Researcher: The target is a PLAT domain-containing protein from Tenacibaculum, possibly just one domain of it, with this sequence: MKEYLIWILLFTTATSSAQEKVFLNSGKTFKIEKKYYVNEIILNSDSTFIQRYYEFREKNGIESYKNSVPEIESNGTYSKSGKYYLFDQKSPNDFVNDYFKLTENKLIYLYCREGKWRKGARFKLKSE

The starting binder is this nanobody: QVQLVESGGGLVQAGDSLRLSCAASGLTSRMIIMGWFRQAPGREREFVASISRRGSSYYGTDSVKGRFAISRDNAKNTMYLQMNSLKPEDTAVYYCAADGIRLYDPDPIYWGQGTQVTVSS

Backbone model:
């Protein structure tokens, strides 16, 4: 009875293991110096997320970004907030609430300016 | 609100050293690249050096490479420029700049107010 309940909980935990969705935004920047970047957002079904941001001096870094150490890594939870979503980050030093919209295959960053929501960076779902 | 405040400029003699500082506040966990630019009278602003959050540095010209050293203390949100063997041609207003992760449209570059460096012969 007790061992059967333990197996049910472990089986339920294993079968409910997060299906991750990986969203990517990459490109080229010319602001302070020439760099190529990858912005990776991983959404898990348990409502956790990881964001990793990479920069490279060479374009070929984009395809092999996982072999590199990210410039920034942050994590936390996400939740639905009305008609959009909110990241709740574990980085308390910056007081910026990050919002986003999800479609079937895109994650779209949102920010508010002059009382209107505006679209920012667009991330594409990475195929498995 | 992001702010960048430079300090450490002044009047020095040729051959002297100076250390510039740039203190950052606001959205600092998202700043990736910090850099120094300078502008001499009658000239266009030129890139001096930049440094990534992980400490990877890049220098604009051969004349500054080997004499200037850029560094960064992420715990203090401060960037430094150590300037050695200063020459009269290094005389300029030095500007701190910062750039963040790509999240907005447009993603801004942030600028400080500048600090004057004057190198007399």
């Amino acid at each position: 009875m007790k061992e059967y309940l333990i197996w049910i909980l472990l089986f339920t935990t294993a079968t409910s293991s997060a299906q991750e969705k990986v969203f990517l935004n990459s490109g080229k920047t010319f602001k302070i110096e020439k760099k190529y970047y990858v912005n990776e957002i991983i959404l898990n079904s348990d409502s956790t997320f990881i964001q990793r941001y990479y920069e490279f001096r060479e374009k070929n870094g984009i395809e092999s970004y996982k072999n590199s150490v990210p410039e920034i890594e942050s994590n936390g939870t996400y939740s639905k907030s009305g008609k959009y979503y909110l990241f709740d980050q574990k980085s308390p030093n910056d007081f910026v609430n990050d919002y986003f919209k999800l479609t079937e295959n895109k994650l779209i960053y949102l920010y508010c300016r002059e009382g209107k929501w505006r679209k920012g960076a667009r991330f594409k779902l990475k195929s498995e | 609100q992001v702010q960048l405040v430079e300090s450490g400029g002044g009047l020095v003699q040729a051959g002297d050293s100076l250390r510039l500082s740039c203190a950052a506040s606001g959205l600092t966990s998202r700043m990736i690249i910090m850099g120094w630019f300078r502008q001499a009278p009658g000239r266009e602003r030129e890139f001096v050096a930049s440094i990534s959050r992980r400490g990877s540095s890049y220098y604009g010209t051969d004349s500054v490479k080997g004499r200037f050293a850029i560094s960064r203390d992420n715990a203090k949100n401060t960037m430094y420029l150590q300037m050695n063997s200063l020459k009269p041609e290094d005389t300029a207003v030095y500007y701190c700049a910062a750039d963040g992760i790509r999240l907005y449209d447009p993603d801004p570059i942030y600028w400080g107010q500048g600090t004057q460096v004057t190198v007399s012969s």

How does it sit?

Modeller: All structures and effects on binding here are computed predictions, not measurements. Numbering runs sequentially along each chain, with no antibody scheme. The binder lies mostly against the target's strands. CDR1 hydrogen-bonds to target D94, forms a salt bridge with D98 and rests on Y53, E55, E71 and I72. CDR2 reaches target E33, R57, V69 and E71, while CDR3 runs from target K31 across Y37 and Y53 to Y109, Y111 and A121. The target's I32 sits among binder I33, F37, A97 and D99.

Researcher: What does P108W do in CDR3?

Modeller: It is predicted to weaken binding. The proline only grazes target K31, and tryptophan finds no steady partner. Backbone hydrogen bonds from binder R102 to target N39 and binder D107 to target K31 disappear, so the proline may help shape the loop.

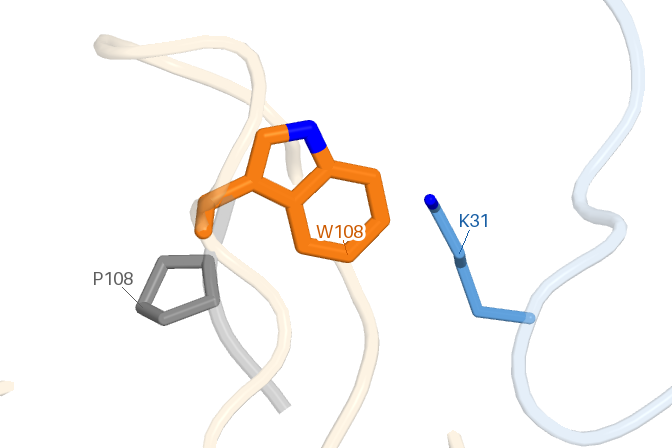
P108W beside target K31, with the old side chain in gray, the new one in orange and target residues in blue. The close-ups each come from a single predicted structure, whose polar contacts are dashed; the text goes by what most predictions agree on, which may be fewer bonds.

Researcher: And R30D, in CDR1?

Modeller: This candidate is a poorer predicted binder. The arginine's salt bridge to target D98 goes, and aspartate makes no lasting contact. A negative charge probably suits the neighborhood of target D94 and D98 badly. A new salt bridge between binder D107 and target K31 does not make up the loss.

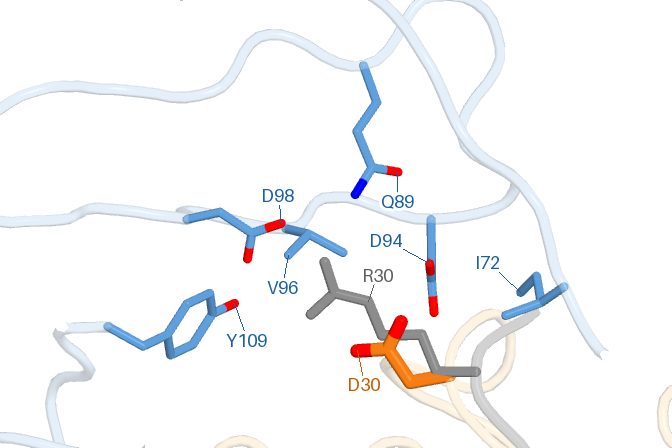
R30D with target residues including D94, V96 and D98.

Researcher: What about S50A in CDR2?

Modeller: The predicted effect is negative. Serine hydrogen-bonds to target E33, whereas alanine lacks the hydroxyl and merely brushes target I32. The hydrogen bond from binder S56 to target R57 is lost too, which suggests that the serine helps seat CDR2.

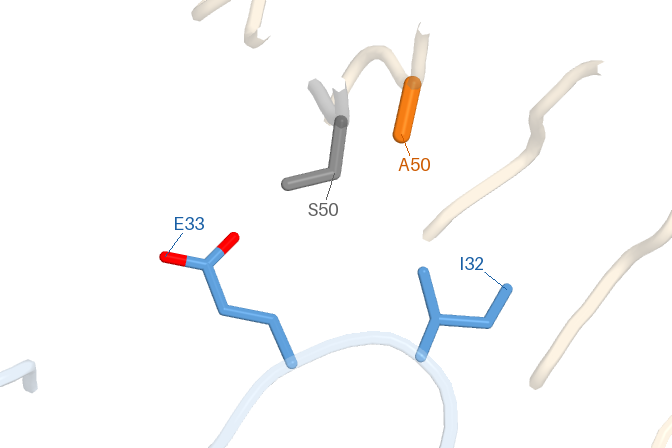
S50A with target I32 and E33.

Researcher: How does G26P fare?

Modeller: Predicted binding is essentially unchanged. This CDR1 glycine is only just within reach of target D94, and proline has no steady contact. Binder R30 loses its salt bridge, while binder L103 and Y104 gain contact with target F123 and Y109, respectively. These shifts may offset each other.

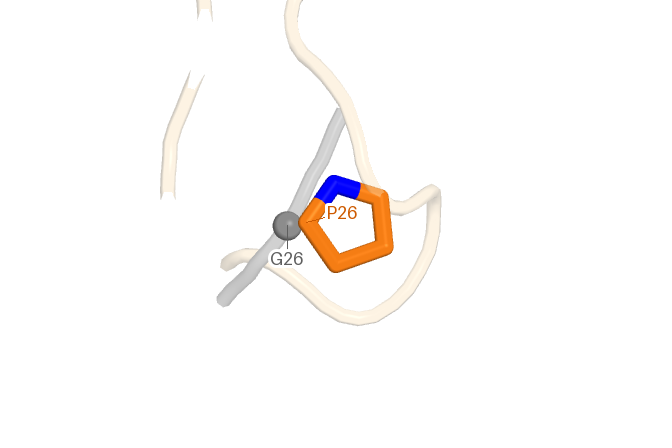
G26P, with no target residue near enough to be drawn.

Researcher: What happens with D99W in CDR3?

Modeller: It is predicted to impair binding severely. Aspartate fits against target K31 and I32, but with tryptophan the nanobody cannot be placed reliably. The large ring system plausibly has no room there, though there are no trustworthy new contacts to confirm that.

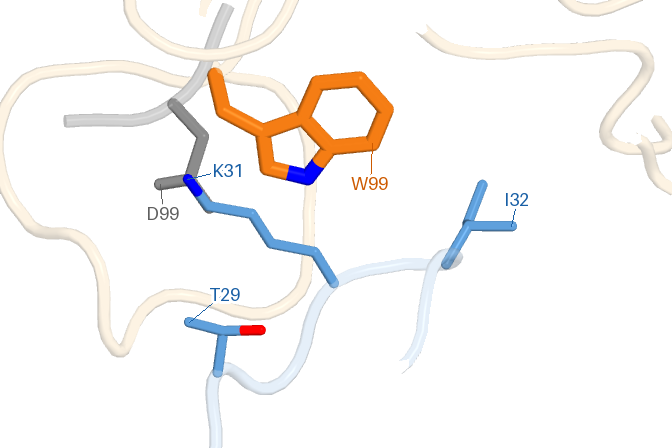
D99W with target T29, K31 and I32.

Researcher: And S29K in CDR1?

Modeller: The predicted effect is neutral. Serine hydrogen-bonds to target D94 through both side chain and backbone. Lysine keeps the backbone bond and lies against D94 without forming a salt bridge, so the hydroxyl seems replaceable.

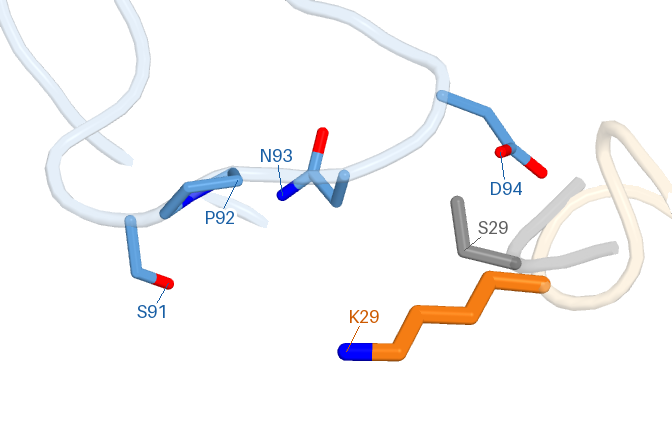
S29K with target S91, P92, N93 and D94.

Researcher: What does R102L do in CDR3?

Modeller: It makes little difference to predicted binding. Arginine touches target K31, Y37 and Y53, with its charge close to the like charge of K31. Leucine removes that repulsion and contacts target T29, K31 and Y37, but gives up Y53 and the backbone hydrogen bond to target N39. It looks like an even trade.

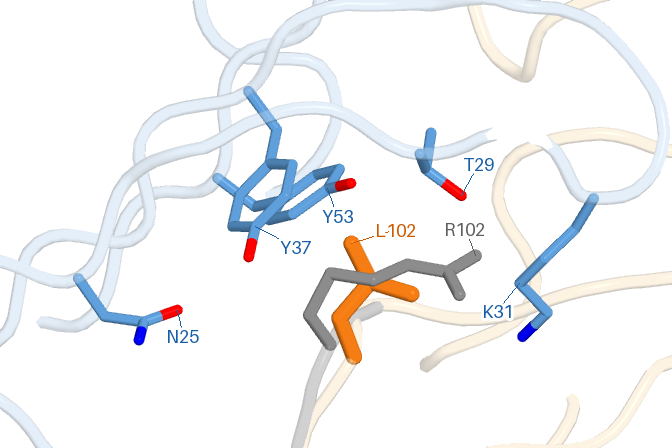
R102L with target T29, K31, Y37 and Y53.

Researcher: What about R53Y in CDR2?

Modeller: That is predicted to weaken binding. Arginine only skims target E71 and I72, while tyrosine lies against both and adds a backbone hydrogen bond to E71. Those local gains do not explain the result. The cost may lie in the hydrogen bonds lost from binder S56 to target R57 and binder R102 to target N39.

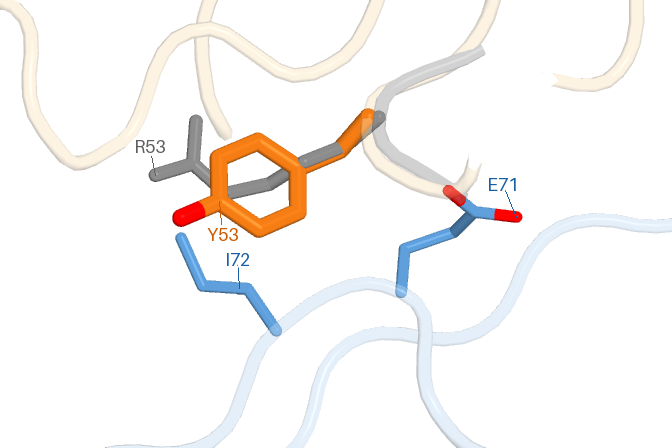
R53Y with target E71 and I72.

Researcher: And S52D, next to it?

Modeller: Predicted binding stays about level. Serine has no steady contact here. Aspartate forms a salt bridge with target K35 but also comes close to the negative target E71, so attraction and repulsion may cancel.

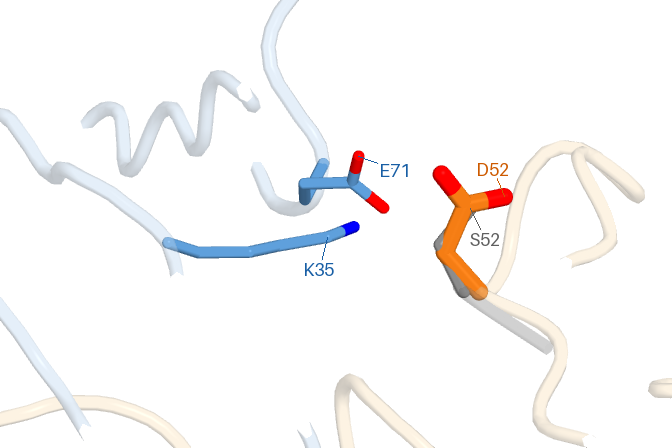
S52D with target K35 and E71.

Researcher: How does Y58R do, further along CDR2?

Modeller: It is neither a better nor a poorer predicted binder. Tyrosine hardly reaches target E33 and R57. Arginine contacts both and forms a salt bridge with E33, but places its positive charge near R57. Mixed charges on the target probably limit the benefit.

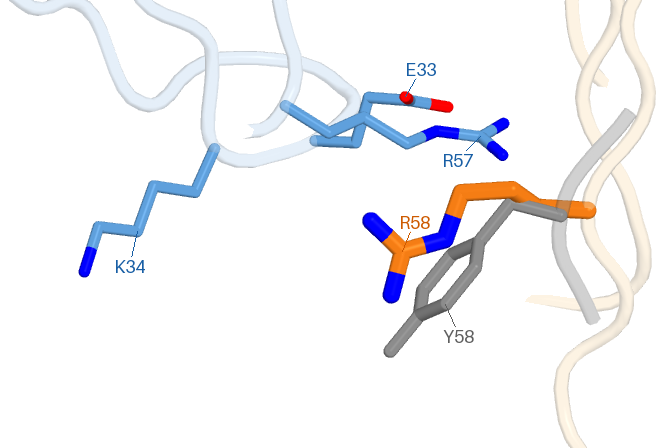
Y58R with target E33, K34 and R57.

Researcher: What does I33T do in CDR1?

Modeller: It is predicted to strengthen binding. Isoleucine rests against target I32 and E55. Threonine keeps the I32 contact and adds hydrogen bonds to target K35 and E55. With both a methyl and a hydroxyl, it seems suited to a spot where nonpolar and charged residues meet, even though binder D99 now sits near the like charge of target E55. This becomes the best design so far, and the next candidate builds on it.

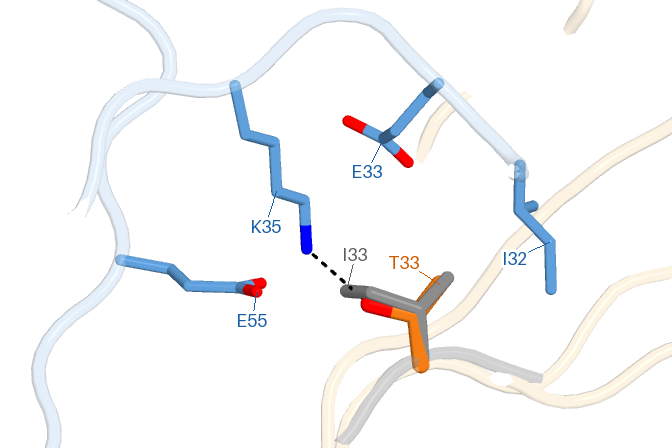
I33T with target I32, E33, K35 and E55.

Researcher: What about R54V+S57N+D99N on that background?

Modeller: The candidate is a much poorer predicted binder than the best design so far. In CDR2, valine at 54 keeps the arginine's contacts with target E71 but loses V69, and asparagine at 57 loses the serine's faint contact with target R57. In CDR3, N99 still touches target K31 and I32, without the repulsion from E55. Binder S56 also loses its hydrogen bonds to target R57. CDR2 may be loosening, but no single substitution can be blamed.

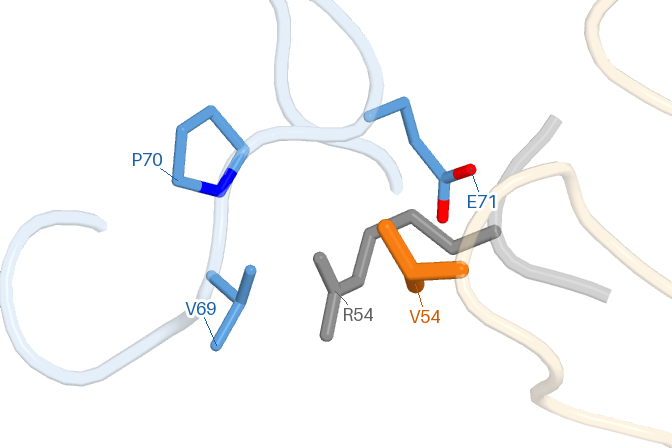
R54V with target V69, P70 and E71.

Researcher: And L103E in CDR3?

Modeller: The predicted effect is strongly negative. Leucine lies against target Y109 and pairs backbone to backbone with target A121. With glutamate, no dependable binding arrangement emerges. A charge is probably costly where a hydrophobic side chain meets that aromatic ring.

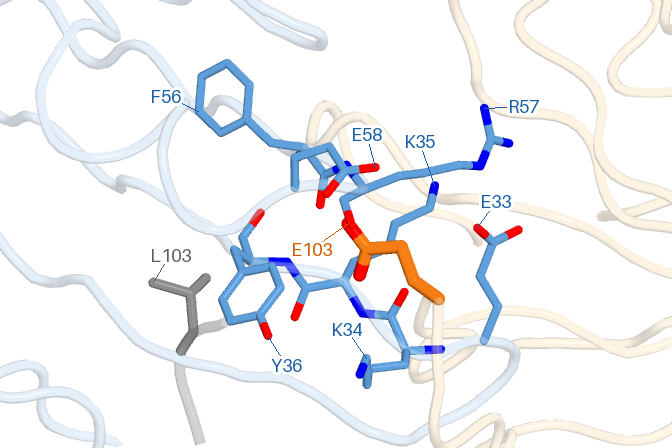
L103E, with the variant laid onto the earlier design's pose and target residues including E33, K35 and R57 drawn.

Researcher: What does Y104R do beside it?

Modeller: It leaves predicted binding much the same. Both tyrosine and arginine lie against target Y111. Arginine's long chain and flat end can cover an aromatic ring, which may be why it substitutes adequately. The best design so far keeps its tyrosine.

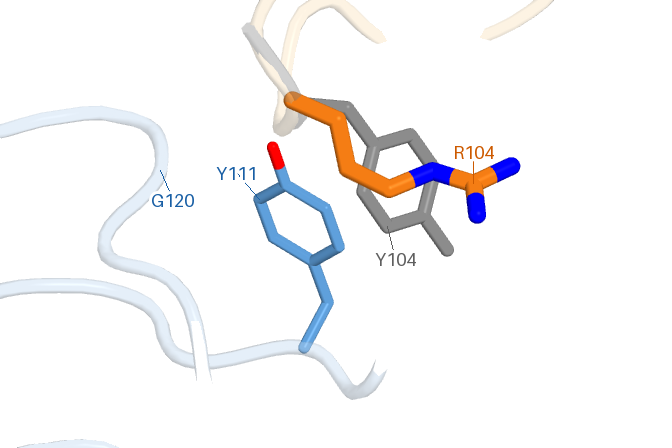
Y104R with target Y111 and G120.

Researcher: How does L103W fare?

Modeller: It is predicted to impair binding, though less than glutamate does. Tryptophan retains leucine's contact with target Y109 and the backbone bond to A121, and also reaches target Q51. The contacts do not explain the decline. Taken together, these substitutions suggest a preference for a medium-sized hydrophobic side chain.

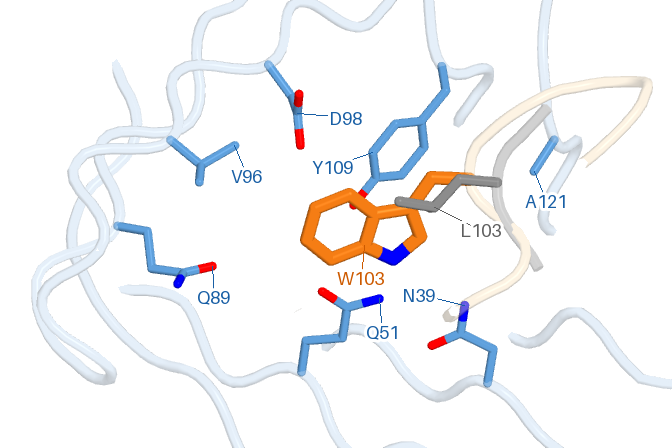
L103W with target residues including Q51, Y109 and A121.

Researcher: What about I32V in the binder's CDR1?

Modeller: This is a better predicted binder. Valine keeps isoleucine's contacts with target Y53, E71 and I72 but no longer touches E55. Binder S52 gains a hydrogen bond to target E71, and binder G100 a backbone bond to target K31. The smaller side chain may let the neighboring loops settle more snugly. The best design so far now carries I33T+I32V.

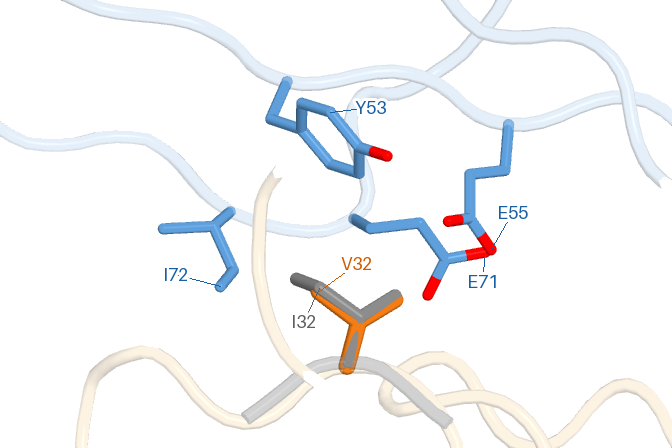
Binder I32V with target Y53, E55, E71 and I72.

Researcher: And L27Q+M31I+Y104R on top of that?

Modeller: Together they are predicted to improve binding, and all are kept. In CDR1, leucine at 27 rests on target D94, whereas glutamine only brushes D94 and F95. Methionine and isoleucine at 31 both just graze target I72. R104 takes over the tyrosine's contact with target Y111, and binder R30 loses a hydrogen bond to target Y109. These contacts offer no clear reason for the gain. Y104R alone is neutral on the earlier background, and the other substitutions are never isolated, so the credit belongs to the set.

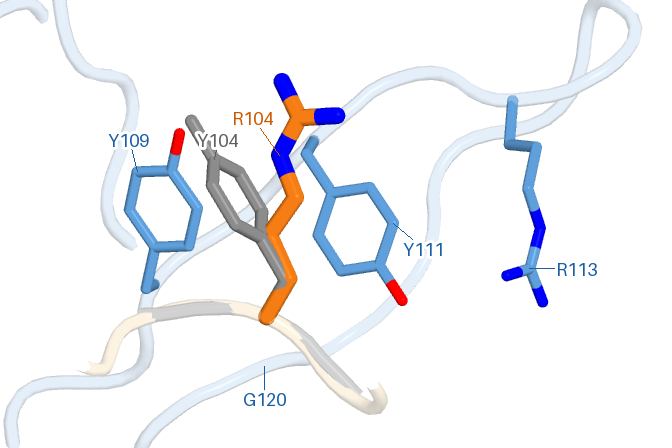
Y104R with target Y109, Y111, R113 and G120.

Researcher: Which design comes out best overall?

Modeller: The one carrying L27Q+M31I+I32V+I33T+Y104R. It is a far better predicted binder than the start, and its interface is modelled with confidence. Its sequence is: QVQLVESGGGLVQAGDSLRLSCAASGQTSRIVTMGWFRQAPGREREFVASISRRGSSYYGTDSVKGRFAISRDNAKNTMYLQMNSLKPEDTAVYYCAADGIRLRDPDPIYWGQGTQVTVSS

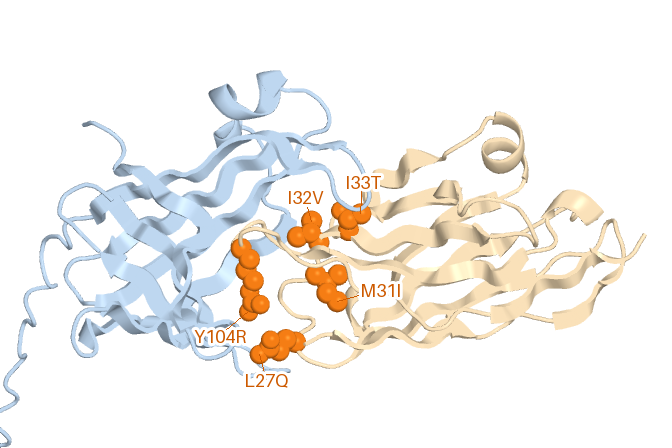
The final complex, with the target in pale blue, the binder in pale orange and the side chains that differ from the start as orange spheres.

Researcher: So what does this target want from a binder?

Modeller: In CDR1, the predictions favor a compact valine at 32 against target Y53, E71 and I72, and threonine at 33, which touches target I32 while hydrogen-bonding to K35. They also favor arginine at 30 facing target D98, with the backbone at 28 and 29 bonded to target D94.

In CDR2, they favor a serine hydroxyl at 50 for target E33 and keeping the arginines at 53 and 54 along target V69 to I72, although the evidence for 54 comes only from a combined change. Binder S56 also looks worth keeping bonded to target R57.

In CDR3, they favor aspartate at 99 beside target K31 and I32, proline at 108, and leucine at 103 against target Y109 and F123, with its backbone paired to A121. Position 102 accepts arginine or leucine, and 104 accepts tyrosine or arginine against target Y111.

The predictions disfavor tryptophan at binder positions 99, 103 or 108, tyrosine at 53, alanine at 50 and negative charge at 30 or 103. They show little return from a new salt bridge that also brings like charges together, as at 52 and 58.